# Side-chain swaps in a nanobody against a bacterial four-helix bundle

The target was a bacterial four-helix bundle protein, possibly one domain of a larger chain. The binding site was mostly helical, bringing together the start of the first helix, a turn between helices in mid-sequence, and the last helix with its tail.

Target sequence: MKESLVYEKSFKFAMRIVNLYKYLCKQKNEYILSKQVLRSGTSIGANVKEALQSQSKKDFLSKINISLKEASEINYWLKLLVATNYIDNNISKDILNECNELNKILTSIVKTTKQNLNKVEN

The binder was a 121-residue nanobody (VHH), starting from: QWQLVESGGGLVQAGGSLRLSCTASGFTFRIRLMGWYRQTAGNEREWVAWITSEGITIYADSVKGRFTISRDNAKNTVYLQMNSLKPEDTAVYYCAAEATSSESYLIKAYWGQGTPVTVSS

Folding the sequences together gives this model.
């Protein structure tokens, strides 16, 4: 399969988030913050997938920027869940590290795409 | 034609080291996300490391502290230095590049043919 490398990583991250959601619901009886985590964490990959179907670079950048905003939001929710003792620090660190890796890659994609938009001005 | 050619694989004892190379042709290497993946029989490819055009490196947890990815844009080459090798590192290693198709704005992955690495205990 010749799927995008960043899409595949974001999909695996979404799977981790779905499993976290299930854990929070079943083991912690937490149903409110867990939905926020689910929405934001799975939206990263969903917006990457939409970007791959873009008809213009401008539309592509718009969708990737949404993914970056969702990555920032999930970071907030994960830290809140640790601070309120819903998840332990080790689980949060692993997921946060994966989220930060996605953030770094998506940021690089935005930068490279903007540079290509400015090639004519060399 | 986009091409990625890996080299440097082989047989090594546990605790040993290998350096893999991947030489790219047919695209603008310096602006691309480059990476290494590995695959064992019956399993899907596993991400190992990525390096951005700016030189930012990202590693899978299983290889952090042991593997180092680097790039030489003048030679269109990405490297994977593998130290403290374990039998679990045995796999076919693939070089990958993230690039936009010339026919669409779709981002696709391009893959080398792979180089086998065997770590004996």
């Amino acid at each position: 399969m010749k799927e995008s490398l960043v899409y595949e990583k974001s999909f695996k991250f979404a799977m981790r988030i779905v499993n976290l959601y299930k854990y929070l619901c079943k083991q912690k009886n937490e149903y409110i913050l867990s939905k926020q985590v689910l929405r934001s964490g799975t939206s990263i990959g969903a917006n990457v997938k939409e970007a791959l179907q873009s008809q213009s670079k401008k539309d592509f950048l718009s969708k990737i920027n949404i993914s970056l905003k969702e990555a920032s939001e999930i970071n907030y929710w994960l830290k809140l869940l640790v601070a309120t003792n819903y998840i332990d620090n080790n689980i949060s660190k692993d997921i946060l590290n994966e989220c930060n890796e996605l953030n770094k890659i998506l940021t690089s994609i935005v930068k490279t795409t903007k540079q290509n938009l400015n090639k004519v001005e060399n | 034609q986009w091409q990625l050619v890996e080299s440097g694989g082989g047989l090594v004892q546990a605790g040993g080291s290998l350096r893999l190379s991947c030489t790219a042709s047919g695209f603008t290497f310096r602006i691309r996300l480059m990476g290494w993946y590995r695959q064992t029989a019956g399993n899907e490819r596993e991400w190992v490391a990525w390096i951005t055009s700016e030189g930012i490196t990202i590693y899978a947890d299983s290889v952090k502290g042991r593997f180092t990815i680097s790039r030489d844009n003048a030679k269109n080459t990405v490297y994977l230095q593998m130290n403290s090798l374990k039998p679990e590192d045995t796999a076919v290693y693939y070089c990958a590049a993230e690039a936009t198709s010339s026919e669409s704005y779709l981002i696709k992955a391009y893959w080398g043919q792979g180089t086998p690495v065997t770590v004996s205990s």

All structures and binding outcomes here were computed, and none was checked by experiment. Numbering runs sequentially along each chain and follows no antibody scheme. Each variant was made from the best design so far, called the template.

## Y105F + L106I

In the binder's CDR3, Tyr105 lay against target Gln55, Ser56 and Lys57, while Leu106 grazed target Leu52 and Gln53. The variant's predicted grip on the target neither tightened nor loosened appreciably, so the starting design remained the template.

Phe105 kept target Ser56 and Lys57 and traded Gln55 for Phe60, and Ile106 brushed only Leu52. A salt bridge from binder Glu44 to target Lys12 disappeared. An aromatic ring without the hydroxyl appeared to be enough here.

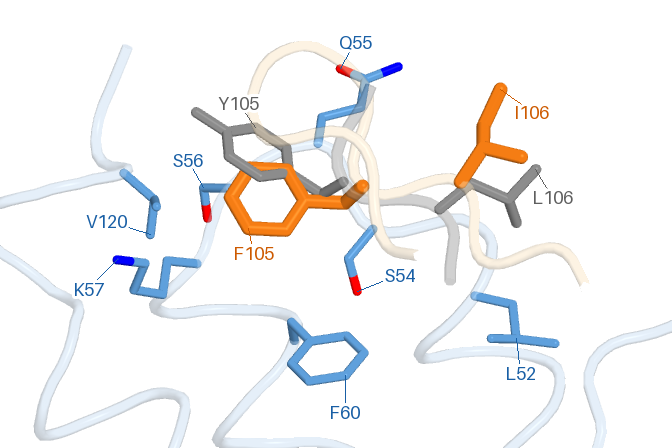
Y105F + L106I near target Leu52, Gln55, Ser56, Lys57 and Phe60, with old side chains gray, new ones orange and target residues blue. Each close-up shows one of several predicted models, with close polar atoms joined by dashes; the text counts only contacts that most of the models share.

## E98D + L106I

Glu98 in CDR3 rested on target Ser4 and Leu5, hydrogen bonding to Ser4 and to the backbone of Leu5 and Val6. Binder Leu106 skimmed target Leu52 and Gln53. This variant's modelled affinity was higher than the template's, and both swaps were carried forward.

Asp98 made the same contacts as glutamate, and Ile106 just reached Leu52, so no new contact explained the gain. Backbone NH groups at the start of a helix welcome a carboxylate, and the shorter aspartate may have supplied one with less flexibility to lose. E98D was not tested alone, however.

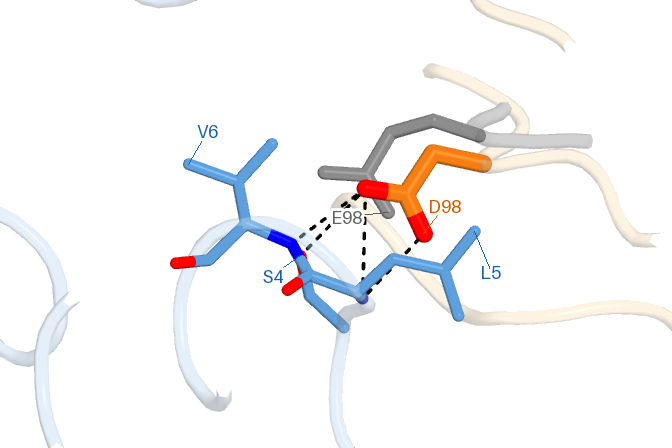
E98D beside target Ser4, Leu5 and Val6.

## D98L

Leucine replaced binder Asp98, which hydrogen bonded to target Ser4 and the backbone of Leu5 and Val6. Predicted binding strength was far lower than for the template, and Asp98 stayed.

The variant could not be placed reliably on the target. Leucine is branched much like aspartate, but its side chain accepts no hydrogen bonds, so it probably left the exposed backbone of that helix without a partner.

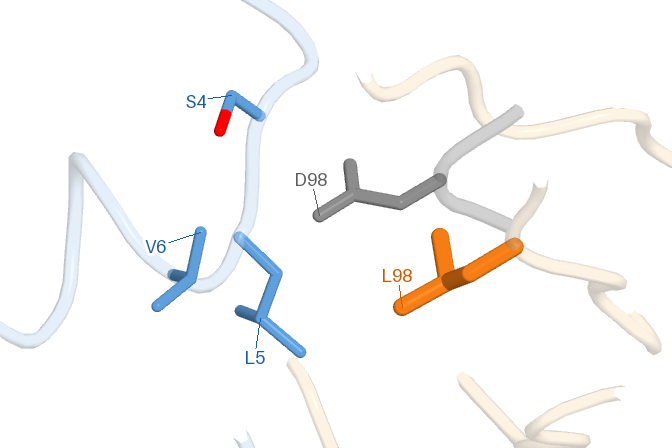
D98L with target Ser4, Leu5 and Val6.

## A96V + S104D

In CDR3, Ala96 sat against target Leu5, while Ser104 had no lasting contact with the target. The computed grip loosened, and neither swap was kept.

Val96 still touched Leu5, Asp104 found no steady partner, and binder Ser53 gained a hydrogen bond to target Ser108. These contacts did not account for the decline. Crowding by valine and an unhelpful new charge were both possible.

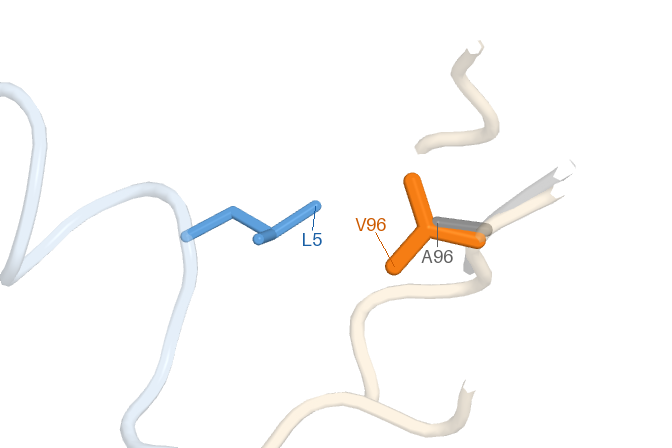
A96V next to target Leu5.

## W50V + S104Y

Trp50 in CDR2 spanned target Leu5, Val6, Lys9 and Ile105, bridging the first and last helices. Binder Ser104 had no regular partner. Affinity was predicted to be lower than the template's, so the pair was dropped.

Val50 reached only Leu5, and Tyr104 made no stable contact. The nanobody also shifted, and its Ala96, Ala109 and Trp111 all came off Leu5. Valine was plausibly too small to cover the surface beneath the indole ring, although S104Y may have contributed.

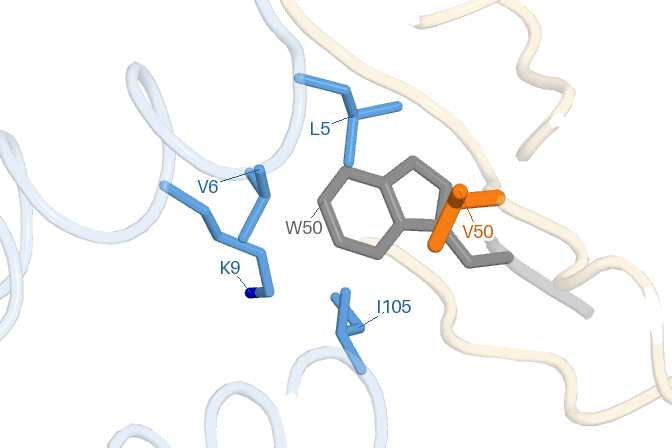
W50V among target Leu5, Val6, Lys9 and Ile105.

## S53N + I106V

Ser53 in CDR2 made only glancing contact with target Ser108 and Thr112, as did CDR3's Ile106 with target Leu52. Modelled binding strength seemed lower than for the template, which was retained.

Asn53 hydrogen bonded to both Ser108 and Thr112, but neighbouring binder Glu54 lost its bond to Ser108. Val106 still grazed Leu52. The asparagine may have displaced a more useful interaction, or the smaller valine may have carried its own cost. Either way, new hydrogen bonds did not guarantee a better design.

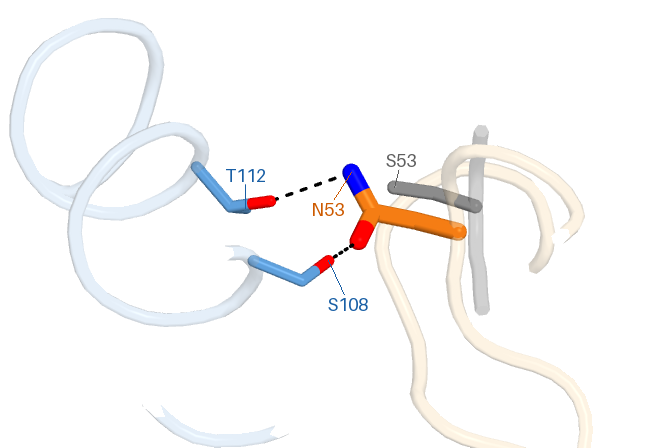
S53N facing target Ser108 and Thr112.

## T52F + D98I

Thr52 in CDR2 leaned on target Ser108, and binder Asp98 held target Ser4 and the backbone of Leu5 and Val6. The predicted grip loosened sharply, and the template was unchanged.

No dependable arrangement of the complex emerged. Isoleucine, like leucine, could not replace the carboxylate's hydrogen bonds, which may have been enough to explain the result. That left the effect of the bulky Phe52 unknown.

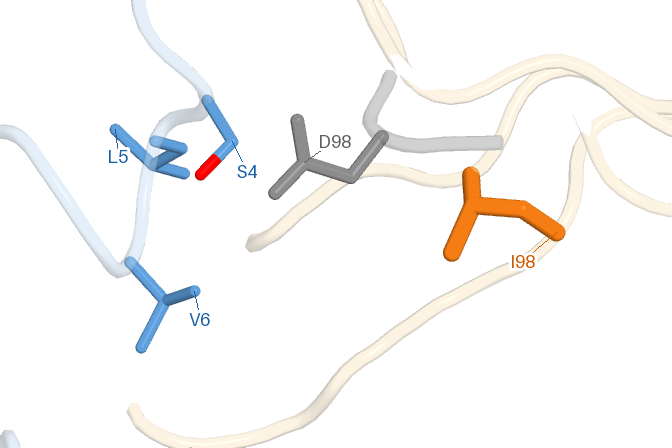
D98I with target Ser4, Leu5 and Val6.

## E54G

Glu54 in CDR2 lay along the target's last helix, with a hydrogen bond to Ser108 and a salt bridge to Lys111. The glycine variant's computed affinity was lower than the template's, and it was set aside.

Gly54 retained just a faint contact with Ser108, while binder Asp61 came close to the similarly charged target Glu101. This single swap suggested that an acid at position 54 was useful, presumably because it could engage a hydroxyl and a lysine about one helical turn apart.

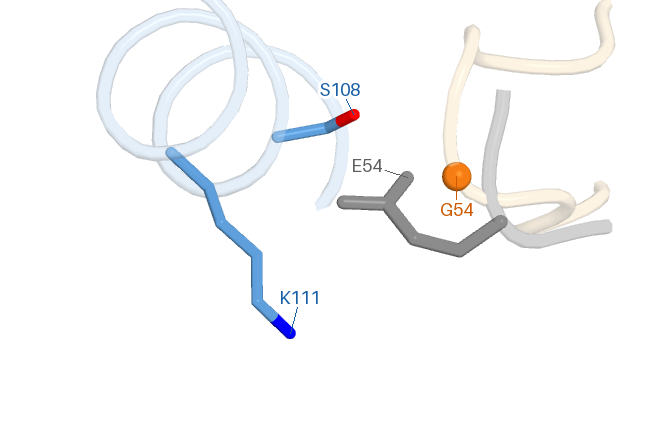
E54G alongside target Ser108 and Lys111.

## W50I + A109Y

Binder Trp50 covered target Leu5, Val6, Lys9 and Ile105, and Ala109 in CDR3 also touched Leu5. Expected binding strength fell far below the template's, so neither swap was adopted.

The modelled complex was too uncertain to read contacts from. Isoleucine may have left a gap where the indole had been, while tyrosine may have crowded Leu5. Their effects could not be separated.

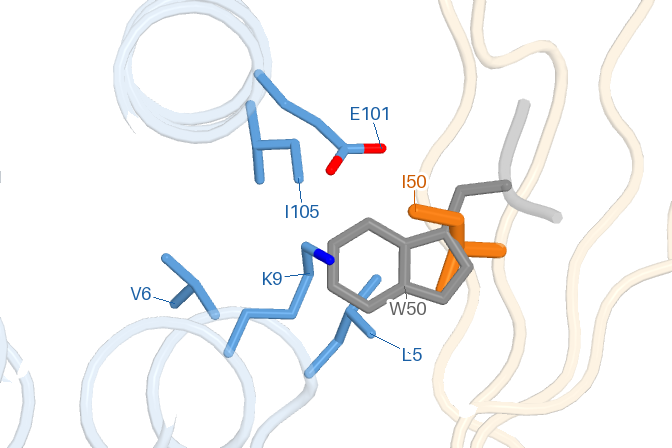
W50I with target Leu5, Val6, Lys9, Glu101 and Ile105.

## S102R + A109W

Ser102 in CDR3 had no consistent contact with the target, whereas binder Ala109 tucked against target Leu5. The modelled grip loosened greatly, and the template stood.

Here too the nanobody found no convincing position. Both variants with a large aromatic residue at 109 had now fared very poorly, suggesting limited room beside Leu5. Each carried a second swap, though, so Arg102 could not be cleared.

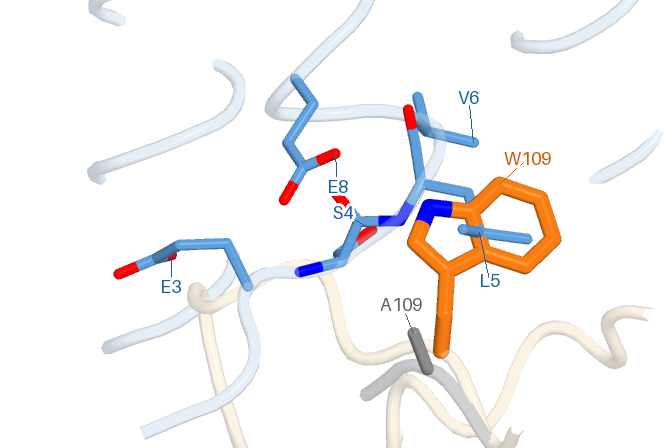
A109W laid onto the template's pose, near target Glu3, Ser4, Leu5, Val6 and Glu8.

## A97K + S102G

In CDR3, Ala97 only brushed target Leu5, and Ser102 had no steady partner. The variant's predicted affinity was far lower than the template's, and it was discarded.

There was no trustworthy structure to inspect. Lysine might have put a charge into a sheltered spot at the base of CDR3, or glycine might have made the loop too flexible. Residues with little target contact can still shape a binding loop.

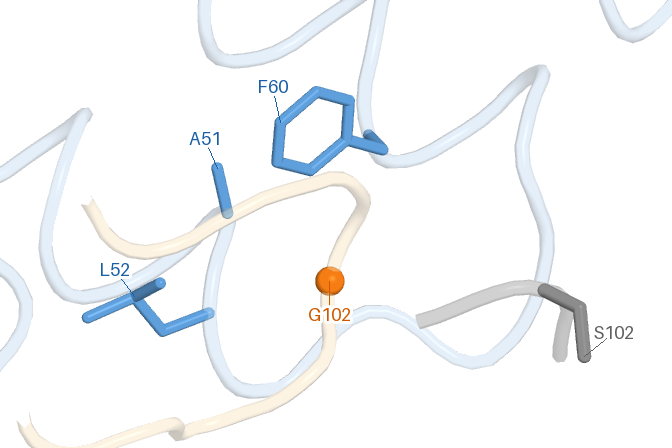
S102G overlaid on the template's pose, with target Ala51, Leu52 and Phe60.

## L33A + S53T

Leu33 in CDR1 lightly touched target Val6 and Ile105, and binder Ser53 skimmed target Ser108 and Thr112. Computed binding strength was much lower than for the template, so both original residues stayed.

The complex had no reliable geometry, and such light contacts did not readily explain so large a loss. Leu33 may have supported the hydrophobic surface around binder Trp50, or the branched threonine may have disturbed the CDR2 turn.

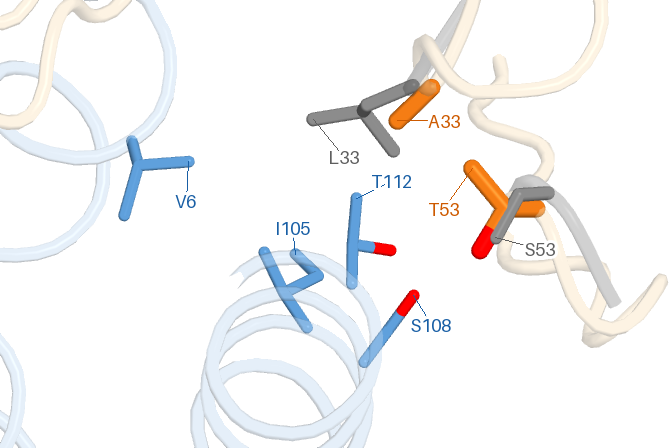
L33A + S53T placed on the template's pose, with target Val6, Ile105, Ser108 and Thr112.

## R32I

Arg32 in CDR1 made no sustained contact with the target. With isoleucine in its place, the predicted grip tightened greatly, and this variant became the template.

Ile32 settled against target Ile109. Binder Thr52 gained a hydrogen bond to target Ser108, binder Ile56 met the same serine, and binder Ile106 closed onto target Gln53, although binder Ile31 left target Thr112. A compact hydrophobic side chain probably suited Ile109 better than a long charged one and let the neighbouring loops seat more closely.

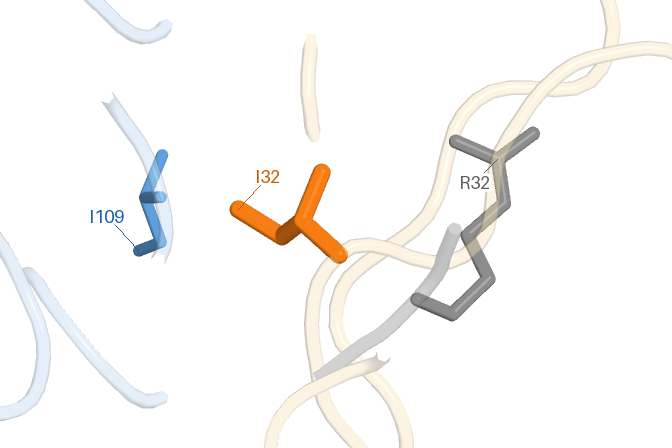
R32I beside target Ile109, with the old binder laid onto the new pose.

## D98W + I106Q

Binder Asp98 still hydrogen bonded to target Ser4 and the backbone of Leu5 and Val6, and binder Ile106 now rested on target Gln53. Modelled affinity was far lower than the template's, and the swaps were not retained.

No credible binding position was found. Tryptophan added bulk and removed the carboxylate, in keeping with the leucine and isoleucine results at this position. Any separate effect of Gln106 was hidden.

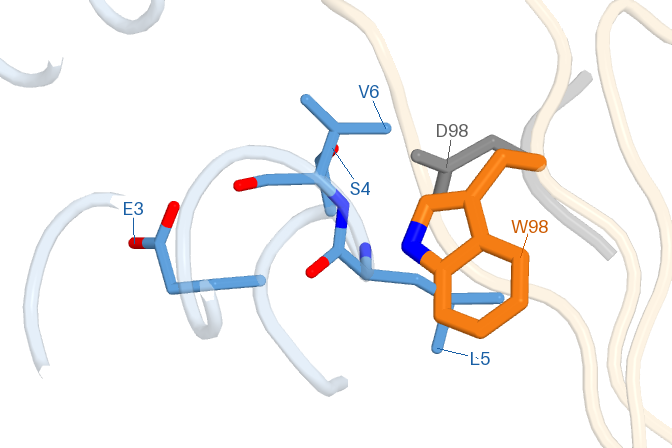
D98W superimposed on the template's pose, by target Glu3, Ser4, Leu5 and Val6.

## E54D + A97M

Binder Glu54 hydrogen bonded to target Ser108 and formed a salt bridge with Lys111, while binder Ala97 grazed target Leu5. Predicted binding strength was higher than for the template, and both swaps were carried forward.

Asp54 kept both polar interactions and lay against target Thr112, while Met97 still only brushed Leu5. Binder Arg30 gained hydrogen bonds to target Asn116 and Asn118, though it also approached the positively charged target Lys57. The shorter acid may have drawn CDR2 closer, or methionine may have improved packing within the nanobody. Its acceptance also hinted that any trouble with Lys97 came from charge more than size.

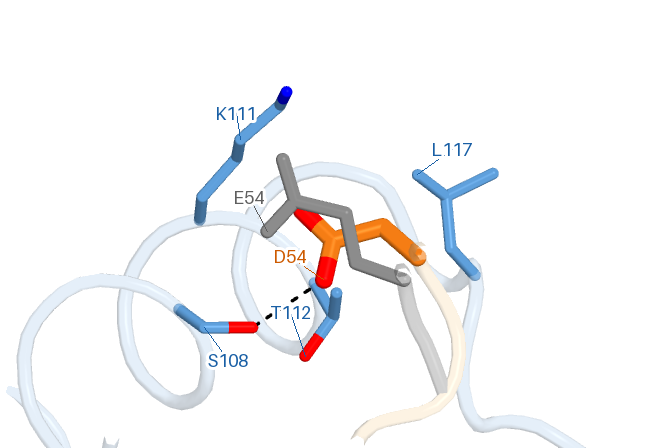
E54D with target Ser108, Lys111, Thr112 and Leu117.

## R32I + E54D + A97M + E98D + L106I

The best design overall combined these swaps. Its interface was modelled with confidence, and its predicted binding was far better than that of the starting nanobody.

Final sequence: QWQLVESGGGLVQAGGSLRLSCTASGFTFRIILMGWYRQTAGNEREWVAWITSDGITIYADSVKGRFTISRDNAKNTVYLQMNSLKPEDTAVYYCAMDATSSESYIIKAYWGQGTPVTVSS

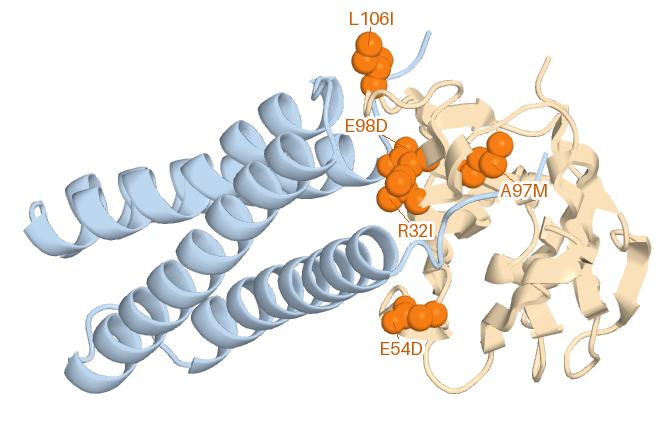
The whole final complex, with the target pale blue, the binder pale orange and side chains that differ from the start as orange spheres.

At the start of the target's first helix, the predictions favored a carboxylate at binder position 98, aspartate in the best design, to meet Ser4 and the backbone of Leu5 and Val6. They also favored a hydrophobic surround for target Leu5, made of the binder's broad Trp50, framework Tyr37 and Trp111, and small Ala96 and Ala109.

Along the last helix, the clearest preference was for isoleucine over arginine at binder position 32, against target Ile109. An acid at 54 suited target Ser108 and Lys111. At the middle turn, an aromatic residue at binder position 105 and the aliphatic Ile107 covered the patch around target Leu52 and Phe60, while in the final model the CDR1 backbone paired with the target's tail.

Above all, the predictions argued against hydrophobic replacements at 98, and they also disfavored removing the acid at 54. On the less certain evidence of paired swaps, they discouraged shrinking Trp50 or Leu33, enlarging Ala96 or Ala109, putting lysine at 97, and replacing the serines at 53, 102 and 104.